# Designing a nanobody against a bacterial thioredoxin-like fold protein

The target was a bacterial thioredoxin-like fold domain-containing protein.

Target sequence: MIIKVVGTGCARCAEAENIVTTAVRETGGTATVEKVTDLKEMMLLGIMSTPAVVIDGRVMCAGRVPSGREAREWVAGGAAP

Starting nanobody (both chains numbered sequentially): DVQLVESGGGLVQPGGSLRLSCAASGFISDDYVIGWFRQAPGKEREFIGAIEYRSGSAYYAVSEKGRFTISRDNSKNTLYLQMNSLRPEDTAVYYCAAVELVRRGGQPEFNFYWGQGTLVTVSS

Predicted starting complex, target first:
């Protein structure tokens, strides 16, 4: 499982990254969390608002910070957005 | 202020061609990517392709099968989408969109811009 956190590292983007990283730790998963700041990759992923979370190529949220609960659900169950 | 204005949409028969234009202005850096999305009725917005302003390199969605070509004019202020071999499933609102990296007080920020869209209808 590869989780991409898309953004520039602003406060909201950093919060999103922290929430996702915490969710991976809390579920005991082996997911890899990557930061995406490249404009080309961002547009290729179809992201036009940040922060965004993409799991295995599927956009889970964009333009908002995920909740801790939904992040844990995504990591544990691979639930759709 | 960045402005993106699409034009060239309309009704076209299957198998036909159409060229869309996007007039772009107001970027404060050359650190941006500009491209095309579309949204068919009842479907999610779909990336088509984009061009990196500085390099002029175009790239396309993985699903794109070579019927669409992105280019720009000599001034680099107008983006084109050439659509060939059009099919009814290409019917959608086509949007010009951009993402710009801007530094405000030394902090990087992404600014996102959308045009208002131009309708393309492919029908007999």
């Amino acid at each position: 499982m590869i989780i991409k956190v898309v953004g520039t590292g602003c406060a909201r983007c950093a919060e999103a990254e922290n929430i996702v990283t915490t969710a991976v730790r809390e579920t005991g998963g082996t997911a890899t969390v990557e930061k995406v700041t490249d404009l080309k990759e961002m547009m290729l992923l179809g992201i036009m608002s940040t922060p965004a979370v993409v799991i295995d190529g599927r956009v889970m949220c964009a333009g908002r910070v995920p909740s801790g609960r939904e992040a844990r659900e995504w990591v544990a169950g691979g639930a759709a957005p | 202020d960045v402005q993106l204005v699409e034009s060239g949409g309309g009704l076209v028969q299957p198998g036909g061609s159409l060229r869309l234009s996007c007039a772009a202005s107001g970027f404060i850096s050359d650190d941006y990517v500009i491209g095309w999305f579309r949204q068919a009725p009842g479907k999610e917005r779909e990336f088509i392709g984009a061009i990196e302003y500085r390099s002029g390199s175009a790239y396309y969605a993985v699903s794109e099968k070579g019927r669409f070509t992105i280019s720009r004019d000599n001034s680099k202020n107008t983006l084109y989408l050439q659509m060939n071999s059009l099919r009814p499933e290409d019917t959608a609102v086509y949007y010009c969109a951009a993402v710009e990296l801007v530094r405000r007080g030394g902090q990087p920020e992404f600014n996102f811009y959308w045009g208002q869209g131009t309708l393309v209808t492919v029908s007999s």

All the structures and binding changes described here were predicted by computation, and none was observed in an experiment.

## CDR3 at target L39, and the surface facing target K40 and M43

With V99G+F110A in place, the binder was predicted to match the starting design, which remained the reference. In the binder's CDR3, V99 had rested against target L39, while F110 had spread across target G7, T8, T37, L39 and M42. Glycine and alanine left only glancing contacts. Removing that much hydrophobic surface would normally carry a cost, so the contacts did not explain the tie.

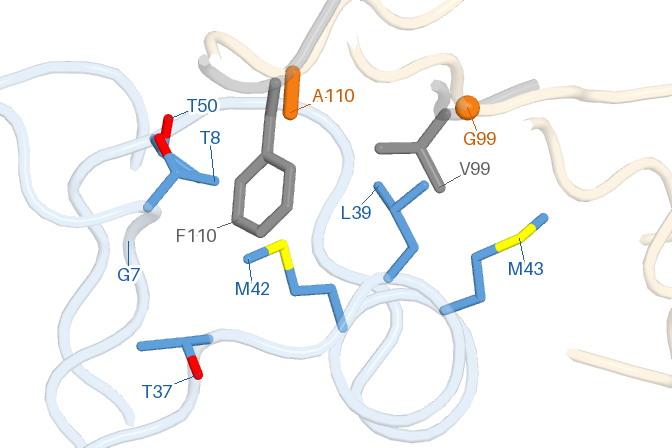
F110A and V99G near target T8, L39 and M42, with old side chains in gray, new ones in orange and target residues in blue. Only one of the repeated predictions is pictured each time, with dashes for its possible hydrogen bonds; the text goes by what most predictions agree on, which may be fewer bonds.

Once G35I+Y59Q was introduced, the binder was expected to hold the target more loosely. G35 in CDR1 had just grazed target M43, and Y59 in CDR2 had leaned on target K40. The candidate could not be placed reliably on the target, so its new contacts were unknown. A branched isoleucine may have been too bulky for a site that had held glycine, though the loss of the tyrosine could also have contributed.

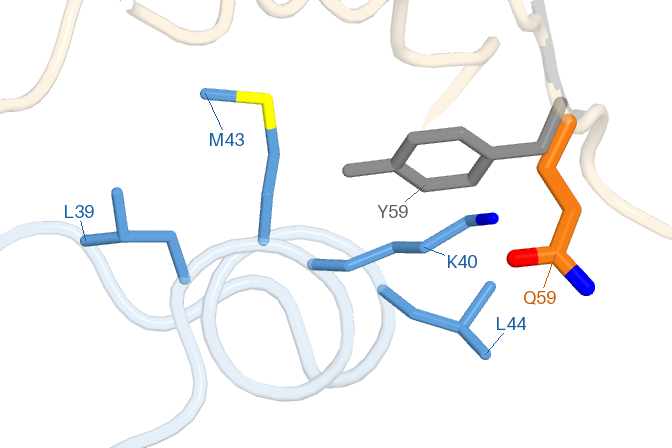
Y59Q, overlaid on the reference pose, beside target K40, M43 and L44.

The candidate carrying G35M+Y59M was predicted to bind less readily than the reference. Methionine is flexible and nonpolar, so in principle it could have reached target M43 from binder position 35 and replaced the ring against target K40. However, no dependable binding arrangement emerged. Crowding at position 35 was again plausible, but the two replacements could not be separated.

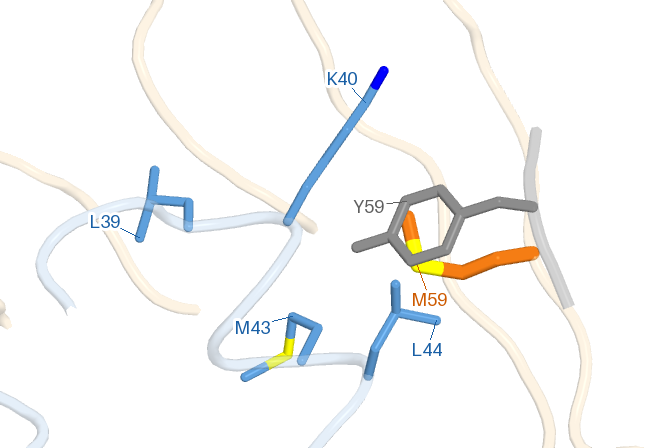
Y59M with target L39, K40, M43 and L44.

The computed effect of D31E+Y59D, judged against the reference, was neutral. Binder position 31 only brushed target L39 with either acid. D59 kept the contact with target K40, formed a salt bridge to it and reached target L44. That lysine also gained hydrogen bonds from binder S57 and contact with binder V33. These additions may have been offset by the cost of stripping water from charged groups. Evidently position 59 did not require an aromatic ring.

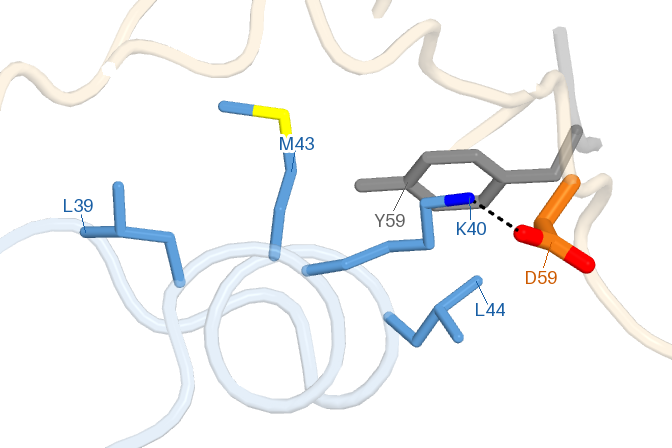
Y59D alongside target K40 and L44.

## CDR3 at the target loops and helix

E109Q+F110P was predicted to bind more strongly than the reference. In the binder, E109 had hardly reached target T8, whereas Q109 hydrogen-bonded to the backbone of target G9 and lay against G9 and C10. P110 traded the broad footprint of phenylalanine for a smaller one on target M42 and T50. Elsewhere, binder V33 and E52 met target K40, and binder R45 met target M48.

Glutamine can donate a hydrogen bond where charged glutamate cannot, and proline restricts a loop's backbone. Either could have helped seat CDR3. Both replacements were carried forward in the new reference.

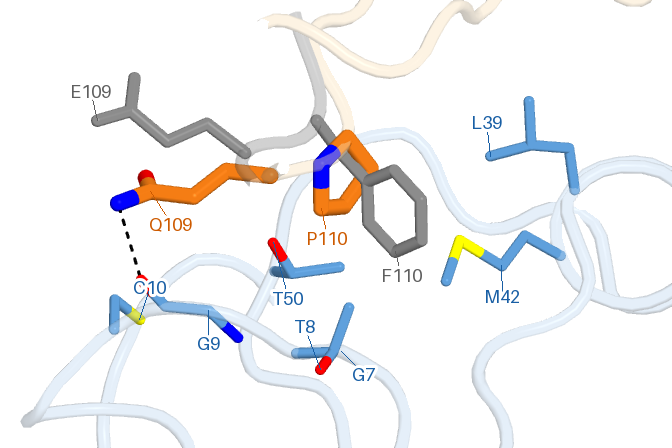
F110P and E109Q among target T8, G9, C10, M42 and T50.

With P108Y+F112Q in place, the modelled binder fell far short of the new reference. Binder P108 had only skimmed target T8 and G9, but F112 had covered the target loop formed by I47, M48, S49 and T50. The candidate had no trustworthy pose. Putting a polar amide where a ring had lain against that loop was a likely liability, although removing the proline might also have loosened CDR3.

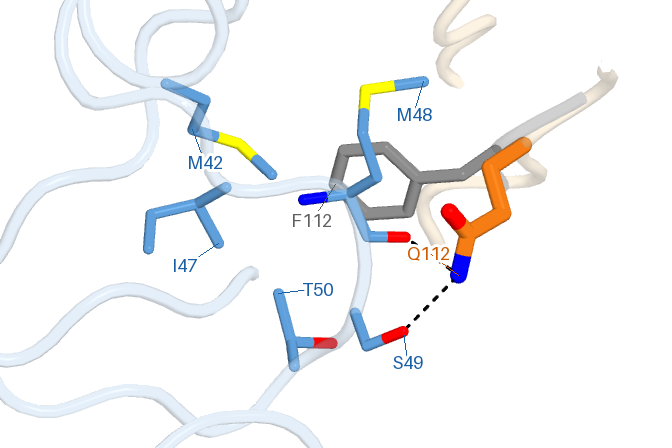
F112Q beside target M42 and residues I47 to T50.

Once V99L+E100I was introduced, predicted binding became much looser. Binder V99 had sat against target L39 and M43, while E100 had made little contact with L39. The new side chains could not be located with confidence. Leucine branches farther from the backbone than valine and may have fitted poorly, or isoleucine at position 100 may have disturbed the loop. Simply adding hydrophobicity here was not enough.

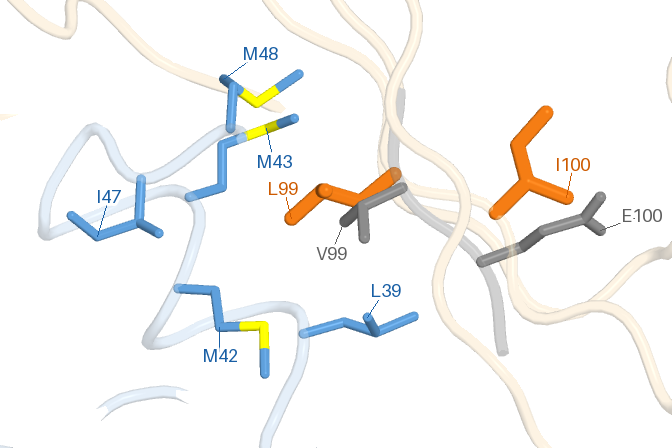
V99L and E100I near target L39, M43 and M48.

## CDR2 at target K40, and CDR3 at target G9 and M48

Carrying Y59E+E100T, the binder was expected to engage the target about as before. Binder E59 still lay against target K40 but lost the tyrosine's hydrogen bond to its backbone. Meanwhile, binder S57 gained a hydrogen bond to K40, and P110 picked up target T8 and L39. T100 stayed at the margin, as the glutamate had. The gains and losses may have balanced, and the reference was kept.

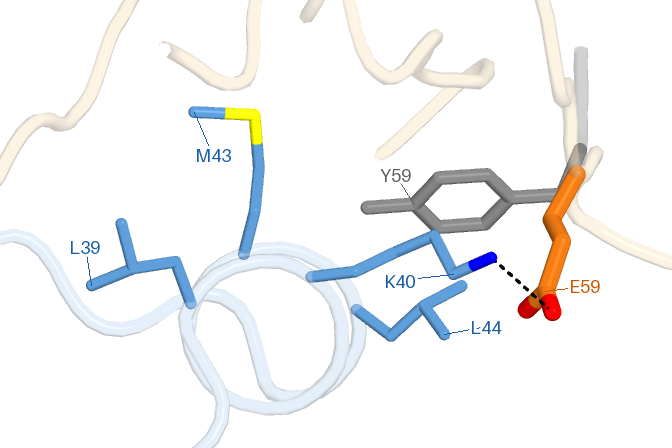
Y59E with target K40 and its neighbours L39, M43 and L44.

The predicted effect of E52D+F112M was a large reduction in binding. Binder E52 had formed a salt bridge with target K40, and F112 had lain along target I47 to T50. No convincing complex was obtained. Aspartate preserves charge but shortens the reach, while methionine preserves hydrophobicity but lacks a flat, rigid ring. From this candidate alone, either change could have been responsible.

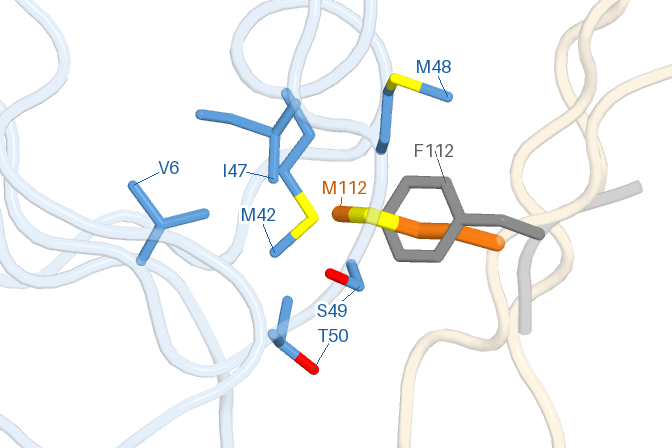
F112M near target V6, M42 and residues I47 to T50.

E52D+Y53V was computed to bind about as strongly as the reference and was not adopted. Binder D52 retained both the packing and the salt bridge with target K40, and position 53 had no consistent target contact before or after. Binder R45 lost its contact with target M48. Since E52D was tolerated here, F112M became the likelier cause of the previous loss, suggesting that position 112 needed more than a nonpolar side chain.

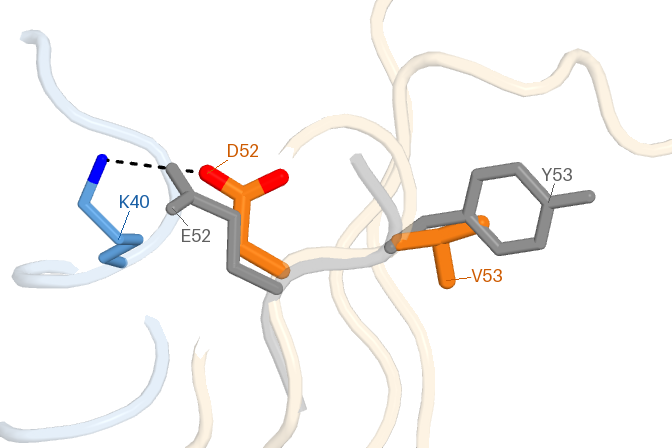
E52D and Y53V with target K40.

With Y32R+E52Q in place, the binder was predicted to be level with the reference. Binder position 32 only grazed target L39 in either form. Q52 stayed against target K40 without the salt bridge, and binder R45 again left target M48. The charge pair therefore looked dispensable, as solvent-exposed salt bridges often are. Neither replacement was kept.

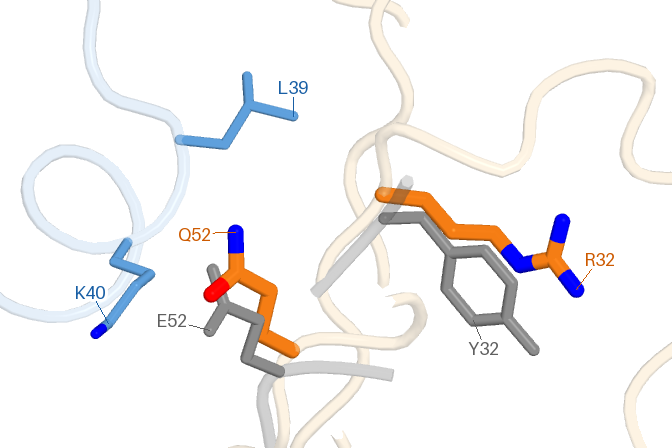
E52Q and Y32R with target L39 and K40.

Once Q109N+F112W was introduced, the modelled binder held the target more loosely. Binder Q109 had reached the backbone of target G9, and F112 had fitted along the loop around target M48. The candidate's pose was too uncertain to show what survived. Both replacements preserve general chemistry but alter size, so asparagine may have fallen short of its partner, or tryptophan may have overfilled the phenylalanine's space.

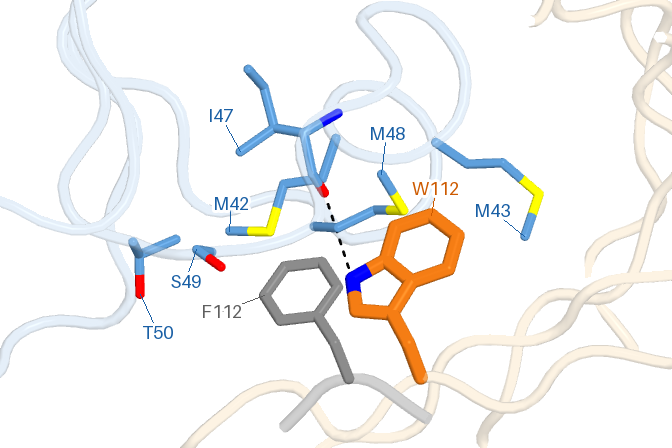
F112W among target M42, M43 and residues I47 to T50.

The candidate bearing A50F+Q109I was expected to bind less readily. Binder A50 had touched target M43, and F50 extended that contact to K40 and L44. I109 remained against target G9 but lost the hydrogen bond and the contact with C10. Target K40 also lost its packing with binder V33 and its backbone hydrogen bond from binder Y59. The new ring may have displaced its neighbours, and isoleucine offered no polar group to the target loop, but neither effect was isolated.

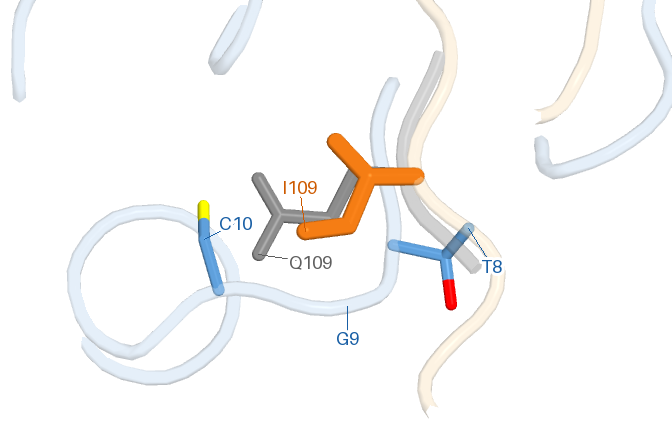
Q109I beside target T8, G9 and C10.

## The hydrophobic patch at target M43 and M48, and the CDR3 rim

The predicted effect of V99I+Q107L, judged against the reference, was a large improvement. Binder I99 kept valine's contacts with target L39 and M43 and also reached M48, while L107 made less contact with target G9 than the glutamine had. Binder F37 gained packing against M48 as R45 lost it, and binder V33 and E52 drew away from target K40.

Isoleucine keeps valine's branch next to the backbone and adds one carbon, which plausibly filled a gap among the target's nonpolar side chains. That shape might also explain the contrast with the leucine candidate, although each came with a second replacement. V99I and Q107L were both carried into the new reference.

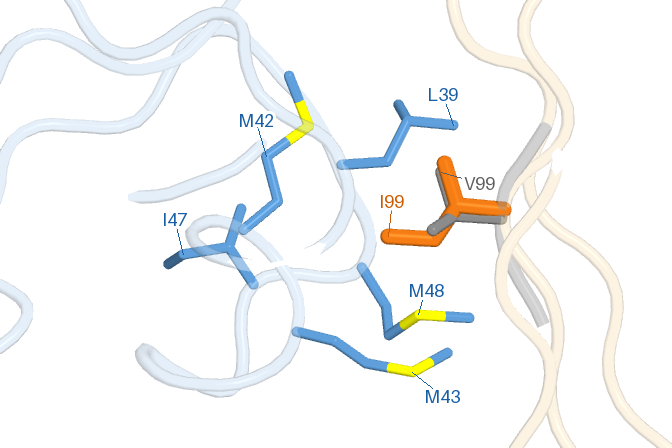
V99I with target L39, M42, M43, I47 and M48.

With G35K+F112Y in place, the binder was predicted to perform far below this reference. Binder G35 had been just within reach of target M43, and F112 had rested on target M48, S49 and T50. The candidate could not be positioned reliably. Lysine would have brought bulk and charge to a nonpolar surface, and tyrosine's hydroxyl would have needed both room and a hydrogen-bond partner, so either might have been disruptive.

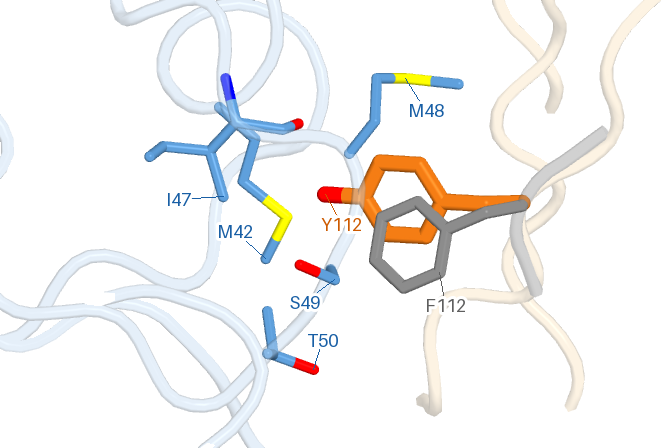
F112Y, overlaid on the reference pose, near target M48, S49 and T50.

Once G35S+P108D was introduced, computed binding was much looser. The original binder residues had made only faint contacts, G35 with target M43 and P108 with target T8 and G9, and the candidate gave no credible pose. Lost contacts thus explained little. Glycine and proline both have unusual backbone preferences, so they may have mattered by shaping the binding surface.

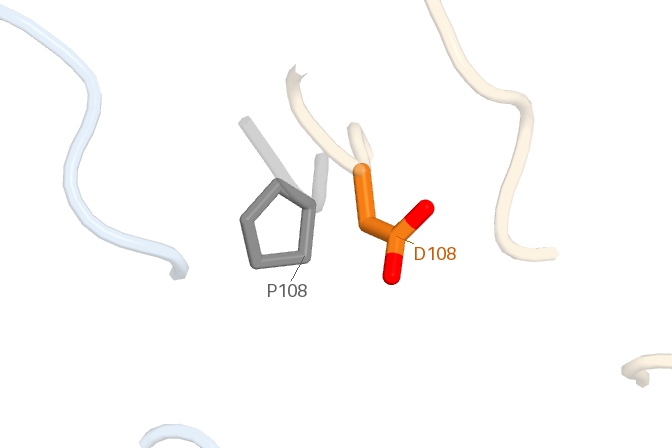
P108D in the binder, with no target residue close enough to be drawn.

Carrying Q109E+N111A, the binder was expected to bind about as before, and the reference stayed. The restored glutamate at binder position 109 lay against target G9 without the hydrogen bond, while position 111 had no lasting target contact in either form. Binder Y59 regained a hydrogen bond to the backbone of target K40. The bond to G9 appeared optional in this setting, a reason not to credit the earlier E109Q+F110P gain to glutamine alone.

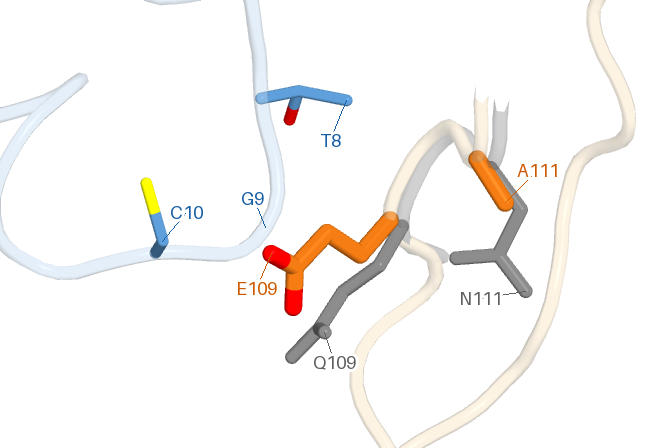
Q109E and N111A with target T8, G9 and C10.

D31T+A97Q was predicted to bind far more weakly than the reference. Binder position 31 stayed peripheral, but Q97 lay against target M43 where the alanine had touched M48. Binder F37 and I99 also lost M48, and I99 lost target L39. New contacts with target K40 from binder V33, E52 and Y59 did not compensate. The likeliest reading was that the longer, polar glutamine had pried apart the hydrophobic cluster, although D31T was not tested separately.

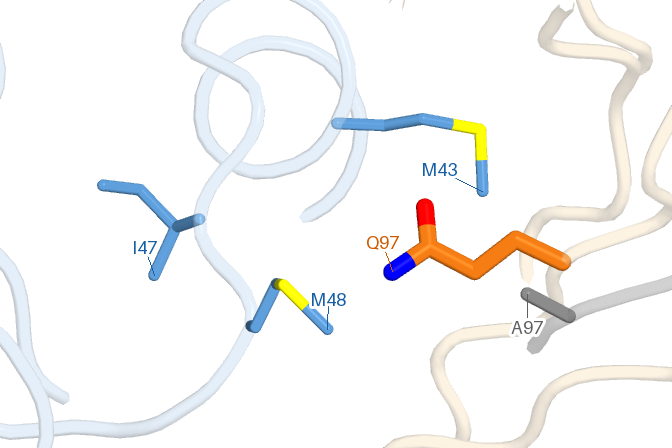
A97Q beside target M43, I47 and M48.

## The whole interface

The best design was V99I+Q107L+E109Q+F110P. It was predicted to bind far better than the starting nanobody, with moderate confidence in the modelled interface.

Final sequence: DVQLVESGGGLVQPGGSLRLSCAASGFISDDYVIGWFRQAPGKEREFIGAIEYRSGSAYYAVSEKGRFTISRDNSKNTLYLQMNSLRPEDTAVYYCAAIELVRRGGLPQPNFYWGQGTLVTVSS

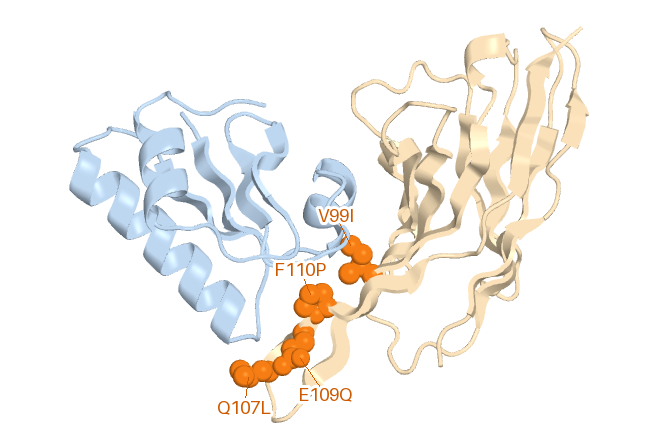
The final complex, with the target in pale blue, the binder in pale orange and side chains that differ from the start as orange spheres.

The predictions favored a closely fitted nonpolar surface over target L39, M43 and M48. Binder V33, A97, I99 and L101 supplied it together with framework residues F37, F47 and W114, while F112 covered target M48 to T50. The preferred combination was a small residue at binder position 97, isoleucine at 99 and phenylalanine at 112. Every candidate that replaced binder G35, P108 or F112 fared worse, though always with a second replacement present.

The edges were more forgiving. Near target K40, binder position 52 accepted an acid or an amide and position 59 accepted tyrosine or an acid, with no predicted benefit from an extra salt bridge. Near target G9, the predictions favored a long polar residue at binder position 109 alongside proline at 110. Above all, they argued against adding bulk or polarity at binder positions 35 and 97, altering the ring at 112, or giving up packing on target M48 for more contacts with K40.